# Exploring a minibinder for an ArsR family regulator

Our target is an ArsR family transcriptional regulator from Corynebacterium, possibly just one domain of it: MADVQTLPQGLTQQAADLFRAISDPTRLKLLYVVAGRGEEHICSHELAEALRLAPPTVTHHMKRLVAVGLVHRHQHGKWAHYHVDPRRFAQLNALIRSLAVPCRFLEDAGHRVEELEHIQP

Our starting binder has 94 residues: SEEQLKDDQDMVKLLLFYVAQDIQALRKAKREGDEKAIRYHKSQIKLNMRAIISIVKEHEGQLSKETERLVRKVIRVLNELDEDLKEYVEELQQ

Structure prediction before any mutation:
């Protein structure tokens, strides 16, 4: 029965780590602010001001997001700068979608892509 | 690593599945003039294609031939489907 809805083992572990990283309200708020900048970086000072957090608190939470790869950190001068990793964010998004619209197995991707070249104006 | 390559290839396949789904939804939204759906599906395609192309670049020819072929096919479809998506993908590939 190759039709059971499962994620590959590596993706399942990564998914669990990603959900764990955002299961804290403060970390979720921080991620929301960073993501809202799109491709622009935001510095730790701006994060602290935006959420009225002490700088050590921002550092603590951002370390957790960086550790799972949701956010990249760059030290530039006095302040750390952050931006969202599009790969991890896309993974988190796809996982949530897979609960609503299942991908039964990864071989289905090929069939779906092949179907795109059929005429459907 | 070999484990990372395998995981990233599986990730690309998962993302391609939803890109294909969003392409079909975008075609439908365009036929119906549903501007909110057009914006939504284009946003989803952009998010996923950014990740796909980043992974392909990182592994530079190490992904399976089948996976790389599917990515190229999706890019061709996007190029013909929507000028904004075409430009977005071209910038990602640079």
């Amino acid at each position: 029965m190759a039709d059971v809805q499962t994620l590959p083992q590596g993706l399942t572990q990564q998914a669990a780590d990603l959900f764990r990283a955002i299961s804290d309200p403060t970390r979720l708020k921080l991620l929301y602010v960073v993501a809202g900048r799109g491709e622009e970086h935001i510095c730790s000072h701006e994060l602290a001001e935006a959420l009225r957090l002490a700088p050590p608190t921002v550092t603590h939470h951002m370390k957790r997001l960086v550790a799972v790869g949701l956010v990249h950190r760059h030290q530039h001068g006095k302040w750390a700068h952050y931006h969202v990793d599009p790969r991890r964010f896309a993974q988190l998004n796809a996982l949530i979608r897979s609960l609503a619209v299942p991908c039964r197995f990864l071989e289905d991707a090929g069939h779906r892509v092949e179907e795109l070249e059929h005429i459907q104006p | 690593s070999e484990e990372q390559l395998k995981d990233d290839q599986d990730m690309v396949k998962l993302l391609l599945f939803y890109v294909a789904q969003d392409i079909q939804a975008l075609r439908k939204a365009k036929r119906e003039g549903d501007e909110k759906a057009i914006r939504y599906h284009k946003s989803q395609i952009k998010l996923n294609m950014r990740a796909i192309i980043s992974i392909v670049k990182e592994h530079e020819g190490q992904l399976s031939k089948e996976t790389e072929r599917l990515v190229r096919k999706v890019i061709r479809v996007l190029n013909e489907l929507d000028e904004d998506l075409k430009e977005y993908v071209e910038e990602l590939q640079q």

The site runs from the target's helical stretch at P86 to S98, through a loop carrying V101 and C103, to another helical stretch ending around E117. Target residues near the N-terminus, including L11 and Q14, also take part. The binder meets this surface with three helices, chiefly the first.

Every structure here is predicted, and every effect comes from comparing the model's scores for the interface, with nothing measured. Each design makes substitutions in the parent, meaning the best binder so far.

## 1. E58->Q

We begin in binder helix 2 with E58->Q, which leaves predicted binding about the same. A salt bridge to target R87 becomes a hydrogen bond, so the charge seems dispensable. We keep the parent.

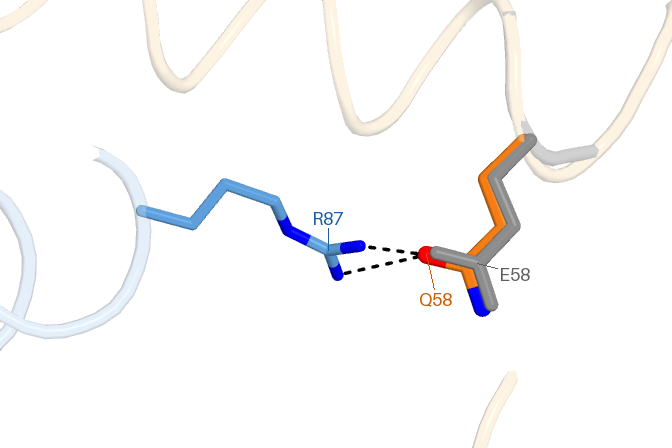
E58->Q beside target R87, with the old side chain gray, the new one orange and target residues blue. Each close-up shows one of several predicted models, with close polar atoms joined by dashes; the text goes by what most predictions agree on, which may be fewer bonds.

## 2. L70->Y

L70->Y, in helix 3, is level with the parent by the score. Tyrosine keeps leucine's packing against target G110 and V113 and also reaches E114. The extra contact brings no evident benefit, so leucine stays.

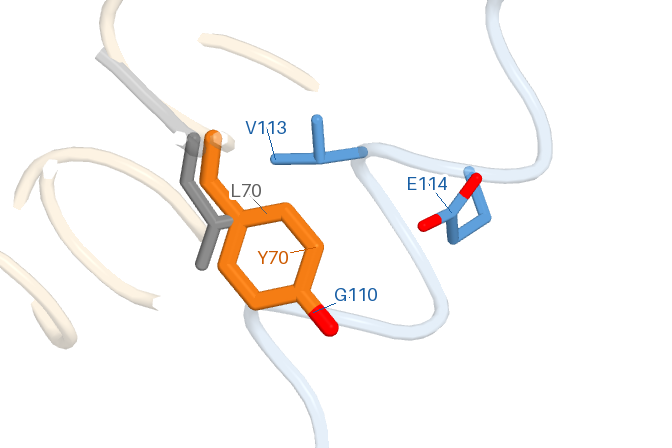
L70->Y with target G110, V113 and E114.

## 3. V74->I

With V74->I, also in helix 3, the design is about as likely to bind, by the model. Both branched hydrophobic side chains rest on target V113, and the added carbon finds no new partner. Valine stays.

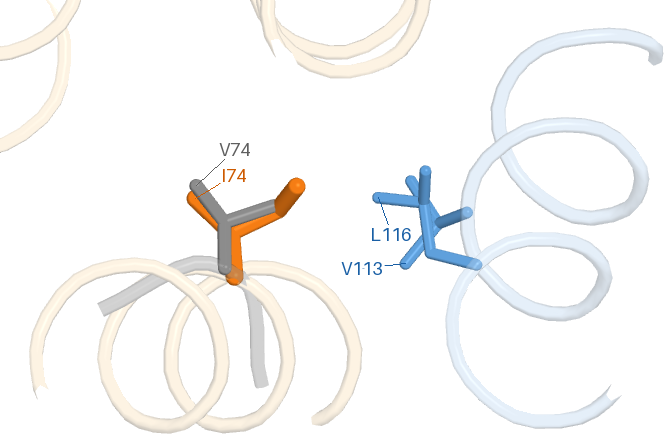
V74->I near target V113 and L116.

## 4. L15->Y

L15->Y, in helix 1, is predicted to boost binding. Leucine touches only target A90, whereas tyrosine covers A90, Q91 and A94 and hydrogen-bonds to the Q91 backbone. Binder Y18 also picks up target V101.

Small alanines leave room on a helix surface, which probably suits a broad ring with a polar tip. This design becomes the parent.

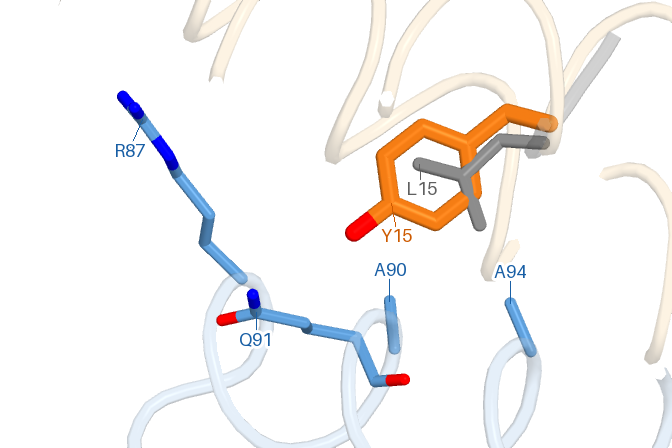
L15->Y with target R87, A90, Q91 and A94.

## 5. D7->E and L47->F

Together, D7->E in helix 1 and L47->F in helix 2 are far inferior by the score. Glutamate keeps target G10 and the hydrogen bond to Q14 but loses L11. Phenylalanine meets target F89, A90 and N93, just as leucine does. Such modest changes hardly explain the drop, and we cannot assign it to either substitution. We drop both.

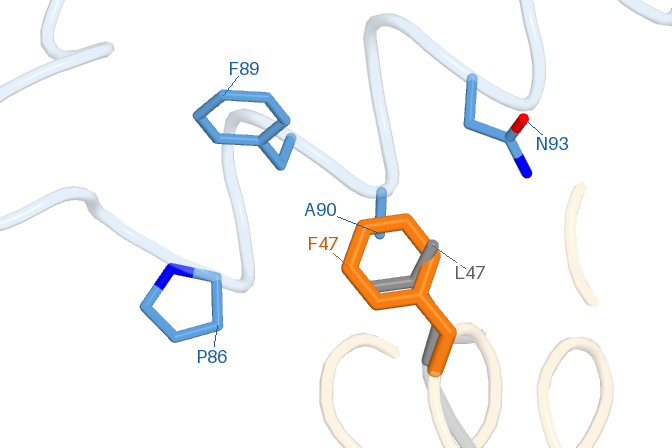
L47->F with target P86, F89, A90 and N93.

## 6. D8->Y and Y15->S

Combining D8->Y and Y15->S in helix 1 makes the design much less likely to bind, by the model. Position 8 loses its salt bridge to target R87, and position 15 loses its packing and its bond to the target Q91 backbone. Neither newcomer finds a steady partner. Either loss could matter, and the parent stands.

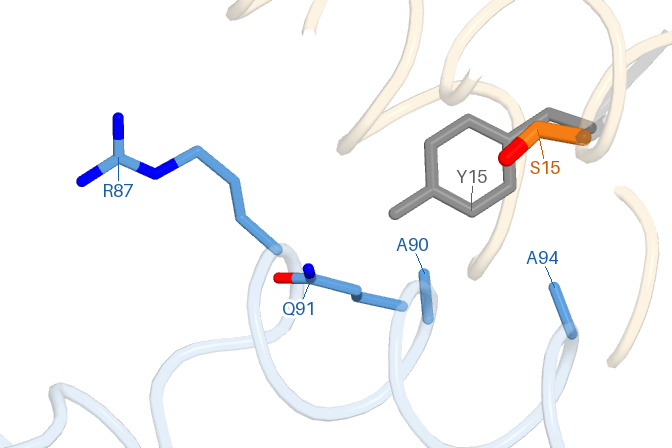
Y15->S near target R87, A90, Q91 and A94.

## 7. K13->A and Q21->N

K13->A with Q21->N, both in helix 1, is superior by the score. Alanine packs against target F105 as well as lysine's partner, L106. The shorter amide at 21 switches its hydrogen bond from target R97 to R112. Binder M11 gains target L95 and binder F17 gains V101, although a few other contacts go.

Shorter side chains may let this helix settle against the target loop, but we cannot divide the credit. Both substitutions enter the new parent.

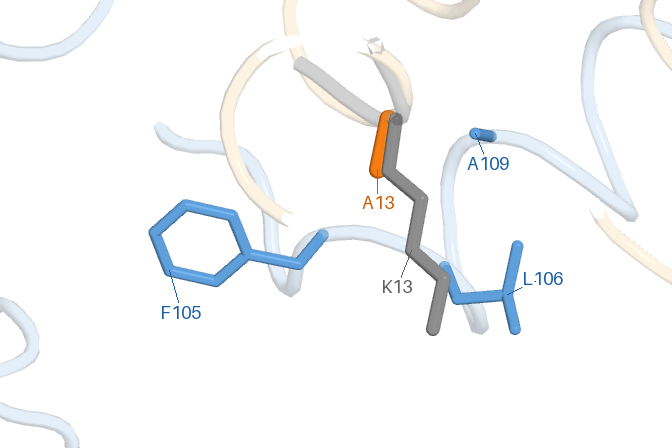
K13->A with target F105, L106 and A109.

## 8. Q24->V

Predicted binding hardly moves with Q24->V, further along helix 1. Glutamine lies against target L116, while valine only grazes R112, L116 and I119. That packing appears to contribute little, and we retain glutamine.

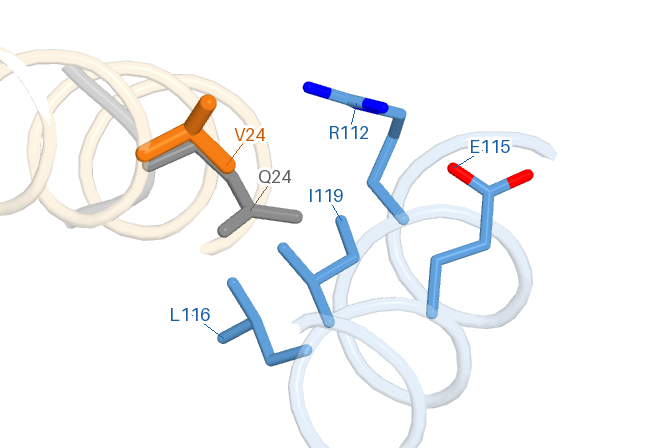
Q24->V near target R112, L116 and I119.

## 9. A20->H

A20->H, in helix 1, is predicted to diminish binding sharply. Alanine nestles among target R112, V113 and L116. Histidine loses V113, and the hydrogen bonds from binder N21 and R27 disappear. The ring is probably too large for this spot, so alanine stays.

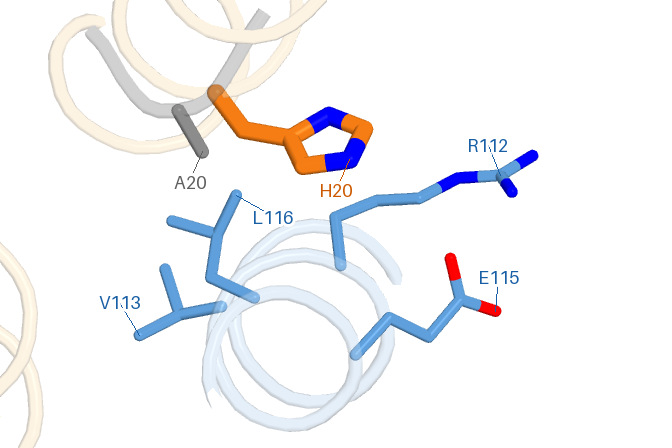
A20->H with target R112, V113 and L116.

## 10. R27->Y

By the score, R27->Y is comparable to the parent. This helix 1 position trades a hydrogen bond to the target L116 backbone for packing on I119. The trade may be even, or neither contact may matter much. We keep arginine.

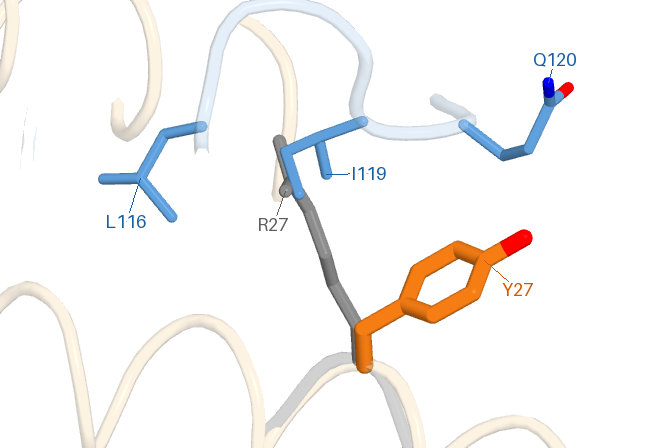
R27->Y near target L116, I119 and Q120.

## 11. F17->N and Y18->Q

The helix 1 pair F17->N and Y18->Q is less likely to bind, by the model. Phenylalanine spans target V101, C103, D108, A109 and R112, and asparagine retains only C103 and A109. Glutamine replaces tyrosine's bonds to the target S98 and V101 backbone with one to A94. Small amides presumably cover this surface less well than rings, though their separate effects are unknown. Neither is kept.

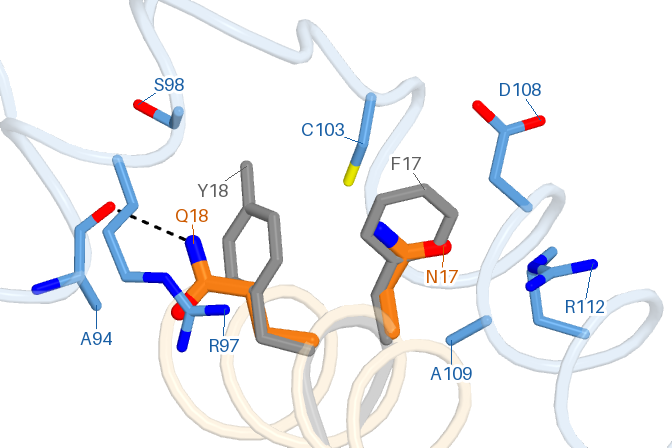
F17->N and Y18->Q with target A94, R97, S98, C103, A109 and R112.

## 12. F17->L and L47->I

Pairing F17->L in helix 1 with L47->I in helix 2 is far inferior by the score. Leucine at 17 loses target V101. Isoleucine at 47 holds target A90 but gives up F89 and N93. Both remain hydrophobic, which suggests that shape matters in at least one place. The parent is unchanged.

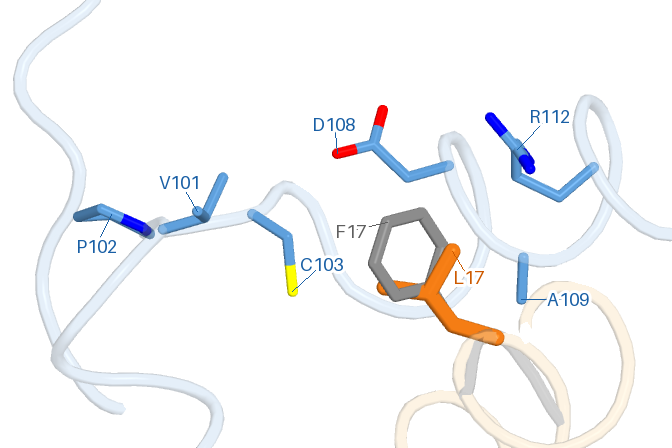
F17->L with target V101, C103, D108, A109 and R112.

## 13. Y15->L

The reversal Y15->L is predicted to diminish binding. Leucine again touches only target A90, without tyrosine's reach to Q91 and A94 or its backbone hydrogen bond. This agrees with design 4, now in a different parent, and we keep tyrosine.

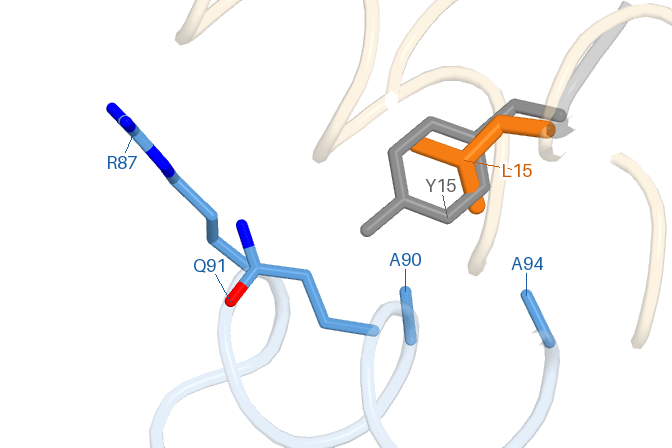
Y15->L with target A90, Q91 and A94.

## 14. L16->H

With L16->H in helix 1, binding is much less likely, by the model. Leucine merely brushes target A109 and V113, and histidine has no stable contact, so direct contacts explain little. However, binder F17, A20 and R27 each lose an interaction. Perhaps leucine helps position its helix, and it stays.

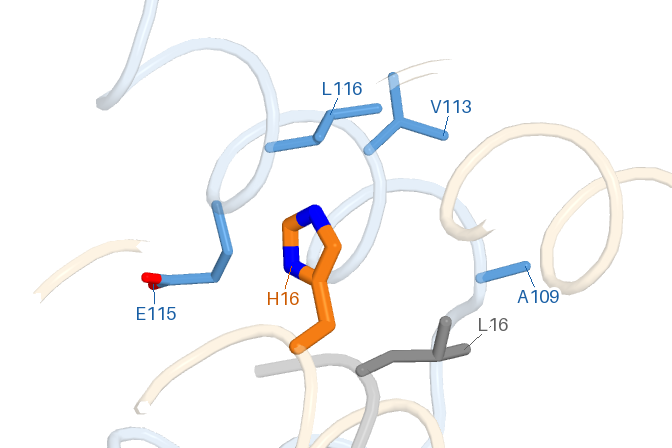
L16->H near target A109, V113 and L116.

## 15. D8->N and V74->L

D8->N in helix 1 plus V74->L in helix 3 makes no appreciable difference by the score. Asparagine loses the salt bridge and only skims target R87, while leucine keeps valine's contact with target V113. Unless the effects cancel, that salt bridge is dispensable. Neither substitution goes forward.

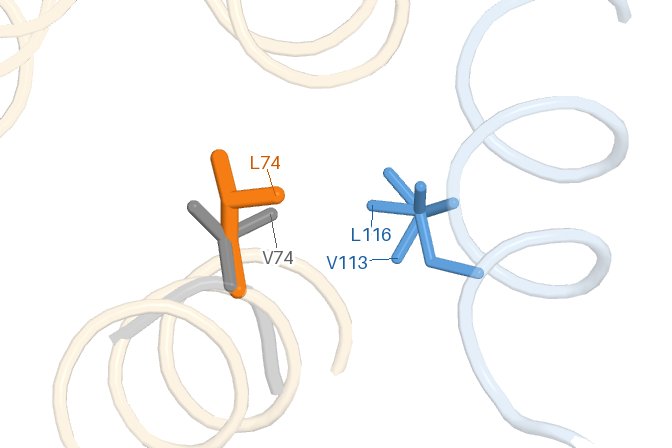
V74->L near target V113 and L116.

## 16. F17->L

On its own, F17->L is predicted to diminish binding greatly. Leucine keeps most of the ring's partners but loses target V101, as does binder Y18, while binder L14 loses target C103. The ring seems to seat its neighbors against the loop, and we keep it.

This substitution alone could account for design 12. The contacts do not explain why design 11, which removes both rings, suffers less.

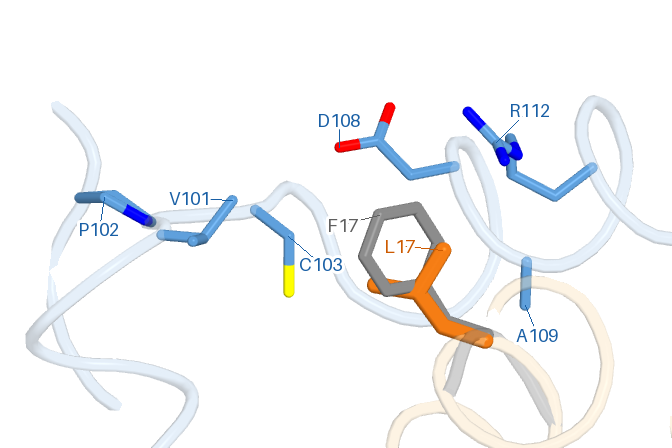
F17->L with target V101, P102, C103, A109 and R112.

## 17. D7->F

D7->F, early in helix 1, is far inferior by the score. Phenylalanine packs on target G10, L11 and Q14 but cannot make aspartate's hydrogen bond to Q14, and binder M11 loses target L95. A short polar side chain may fit best, though design 5 cannot confirm that length matters. Aspartate stays.

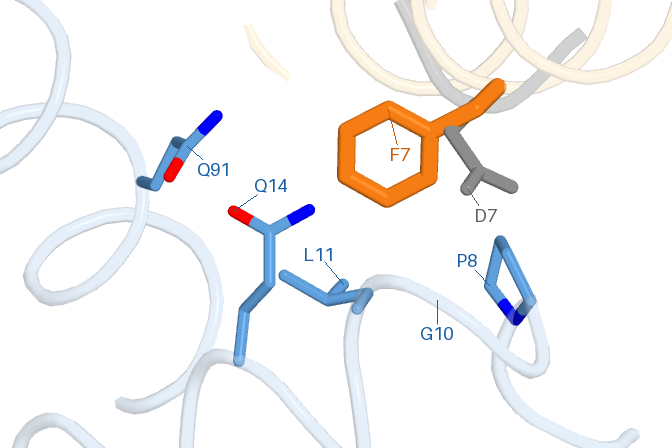
D7->F with target G10, L11 and Q14.

## 18. N21->W and R76->Y

N21->W in helix 1 with R76->Y in helix 3 leaves the design less likely to bind, by the model. Tryptophan swaps the hydrogen bond to target R112 for packing on V101 and R112. Tyrosine loses the salt bridge to target E117 and gains no lasting contact. Either polar loss might be responsible, and we keep the parent.

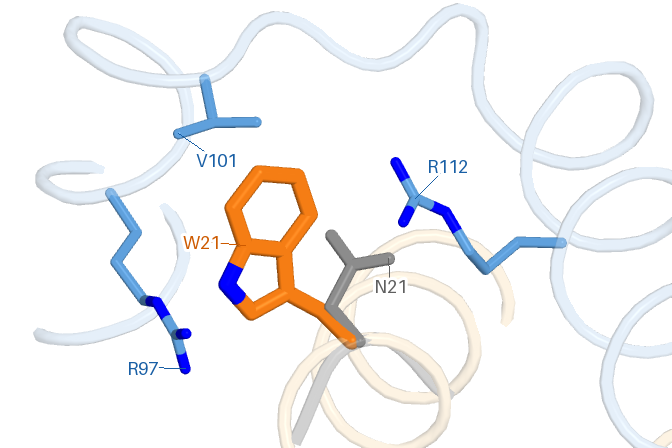
N21->W with target R97, V101 and R112.

## 19. K6->F and D22->E

Together in helix 1, K6->F and D22->E are predicted to diminish binding severely. In the parent, K6 has no steady target contact and D22 forms a salt bridge with target R97. The model cannot place the new design with confidence, so we cannot trace the cause. Both substitutions are dropped.

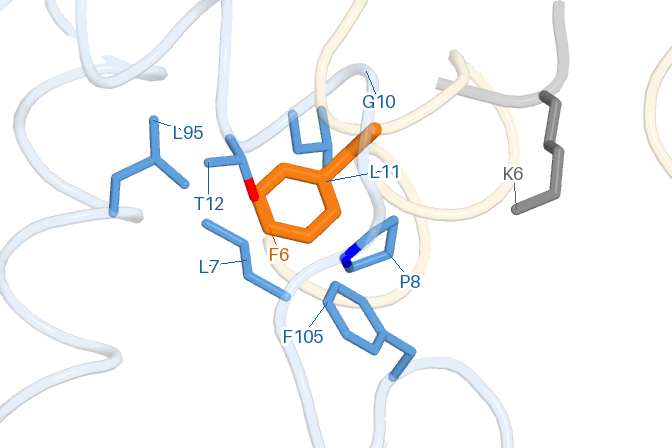
K6->F, laid onto the parent's pose, near target L7, P8, L11 and F105.

## What the predictions favor

The best binder is design 7, carrying L15->Y, K13->A and Q21->N. It is far superior to the start by the score, with a confidently predicted interface.

Its sequence is: SEEQLKDDQDMVALYLFYVANDIQALRKAKREGDEKAIRYHKSQIKLNMRAIISIVKEHEGQLSKETERLVRKVIRVLNELDEDLKEYVEELQQ

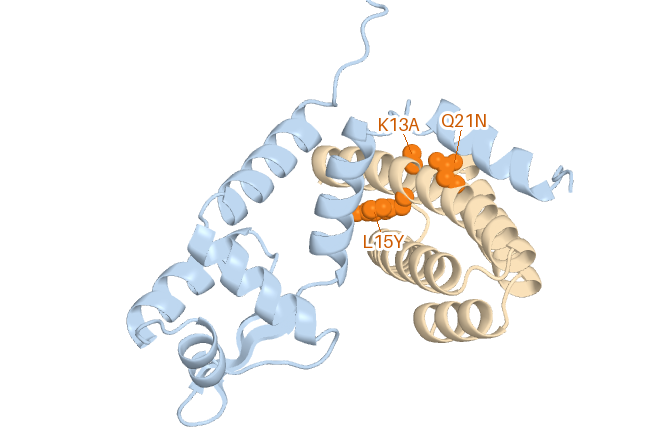
The final complex, with the target pale blue, the binder pale orange and side chains that differ from the start as orange spheres.

So what does this target want? The predictions put the emphasis on binder helix 1. They favor tyrosine at 15, lying over target A90 to A94, and phenylalanine at 17, against the V101 and C103 loop. Leucine is a poorer choice at both. They also favor tiny alanine at 20, hydrophobic leucine at 16 and polar aspartate at 7, facing target Q14.

Alanine at 13 and asparagine at 21 are supported as a pair. Binder Y18, D22 and L47 look worth preserving, though none is tested alone. Positions 24, 27, 58, 70 and 74 tolerate the alternatives tried, without predicted gain.

The predictions argue against histidine at 16 or 20, phenylalanine at 7, and giving up the rings at 15 and 17.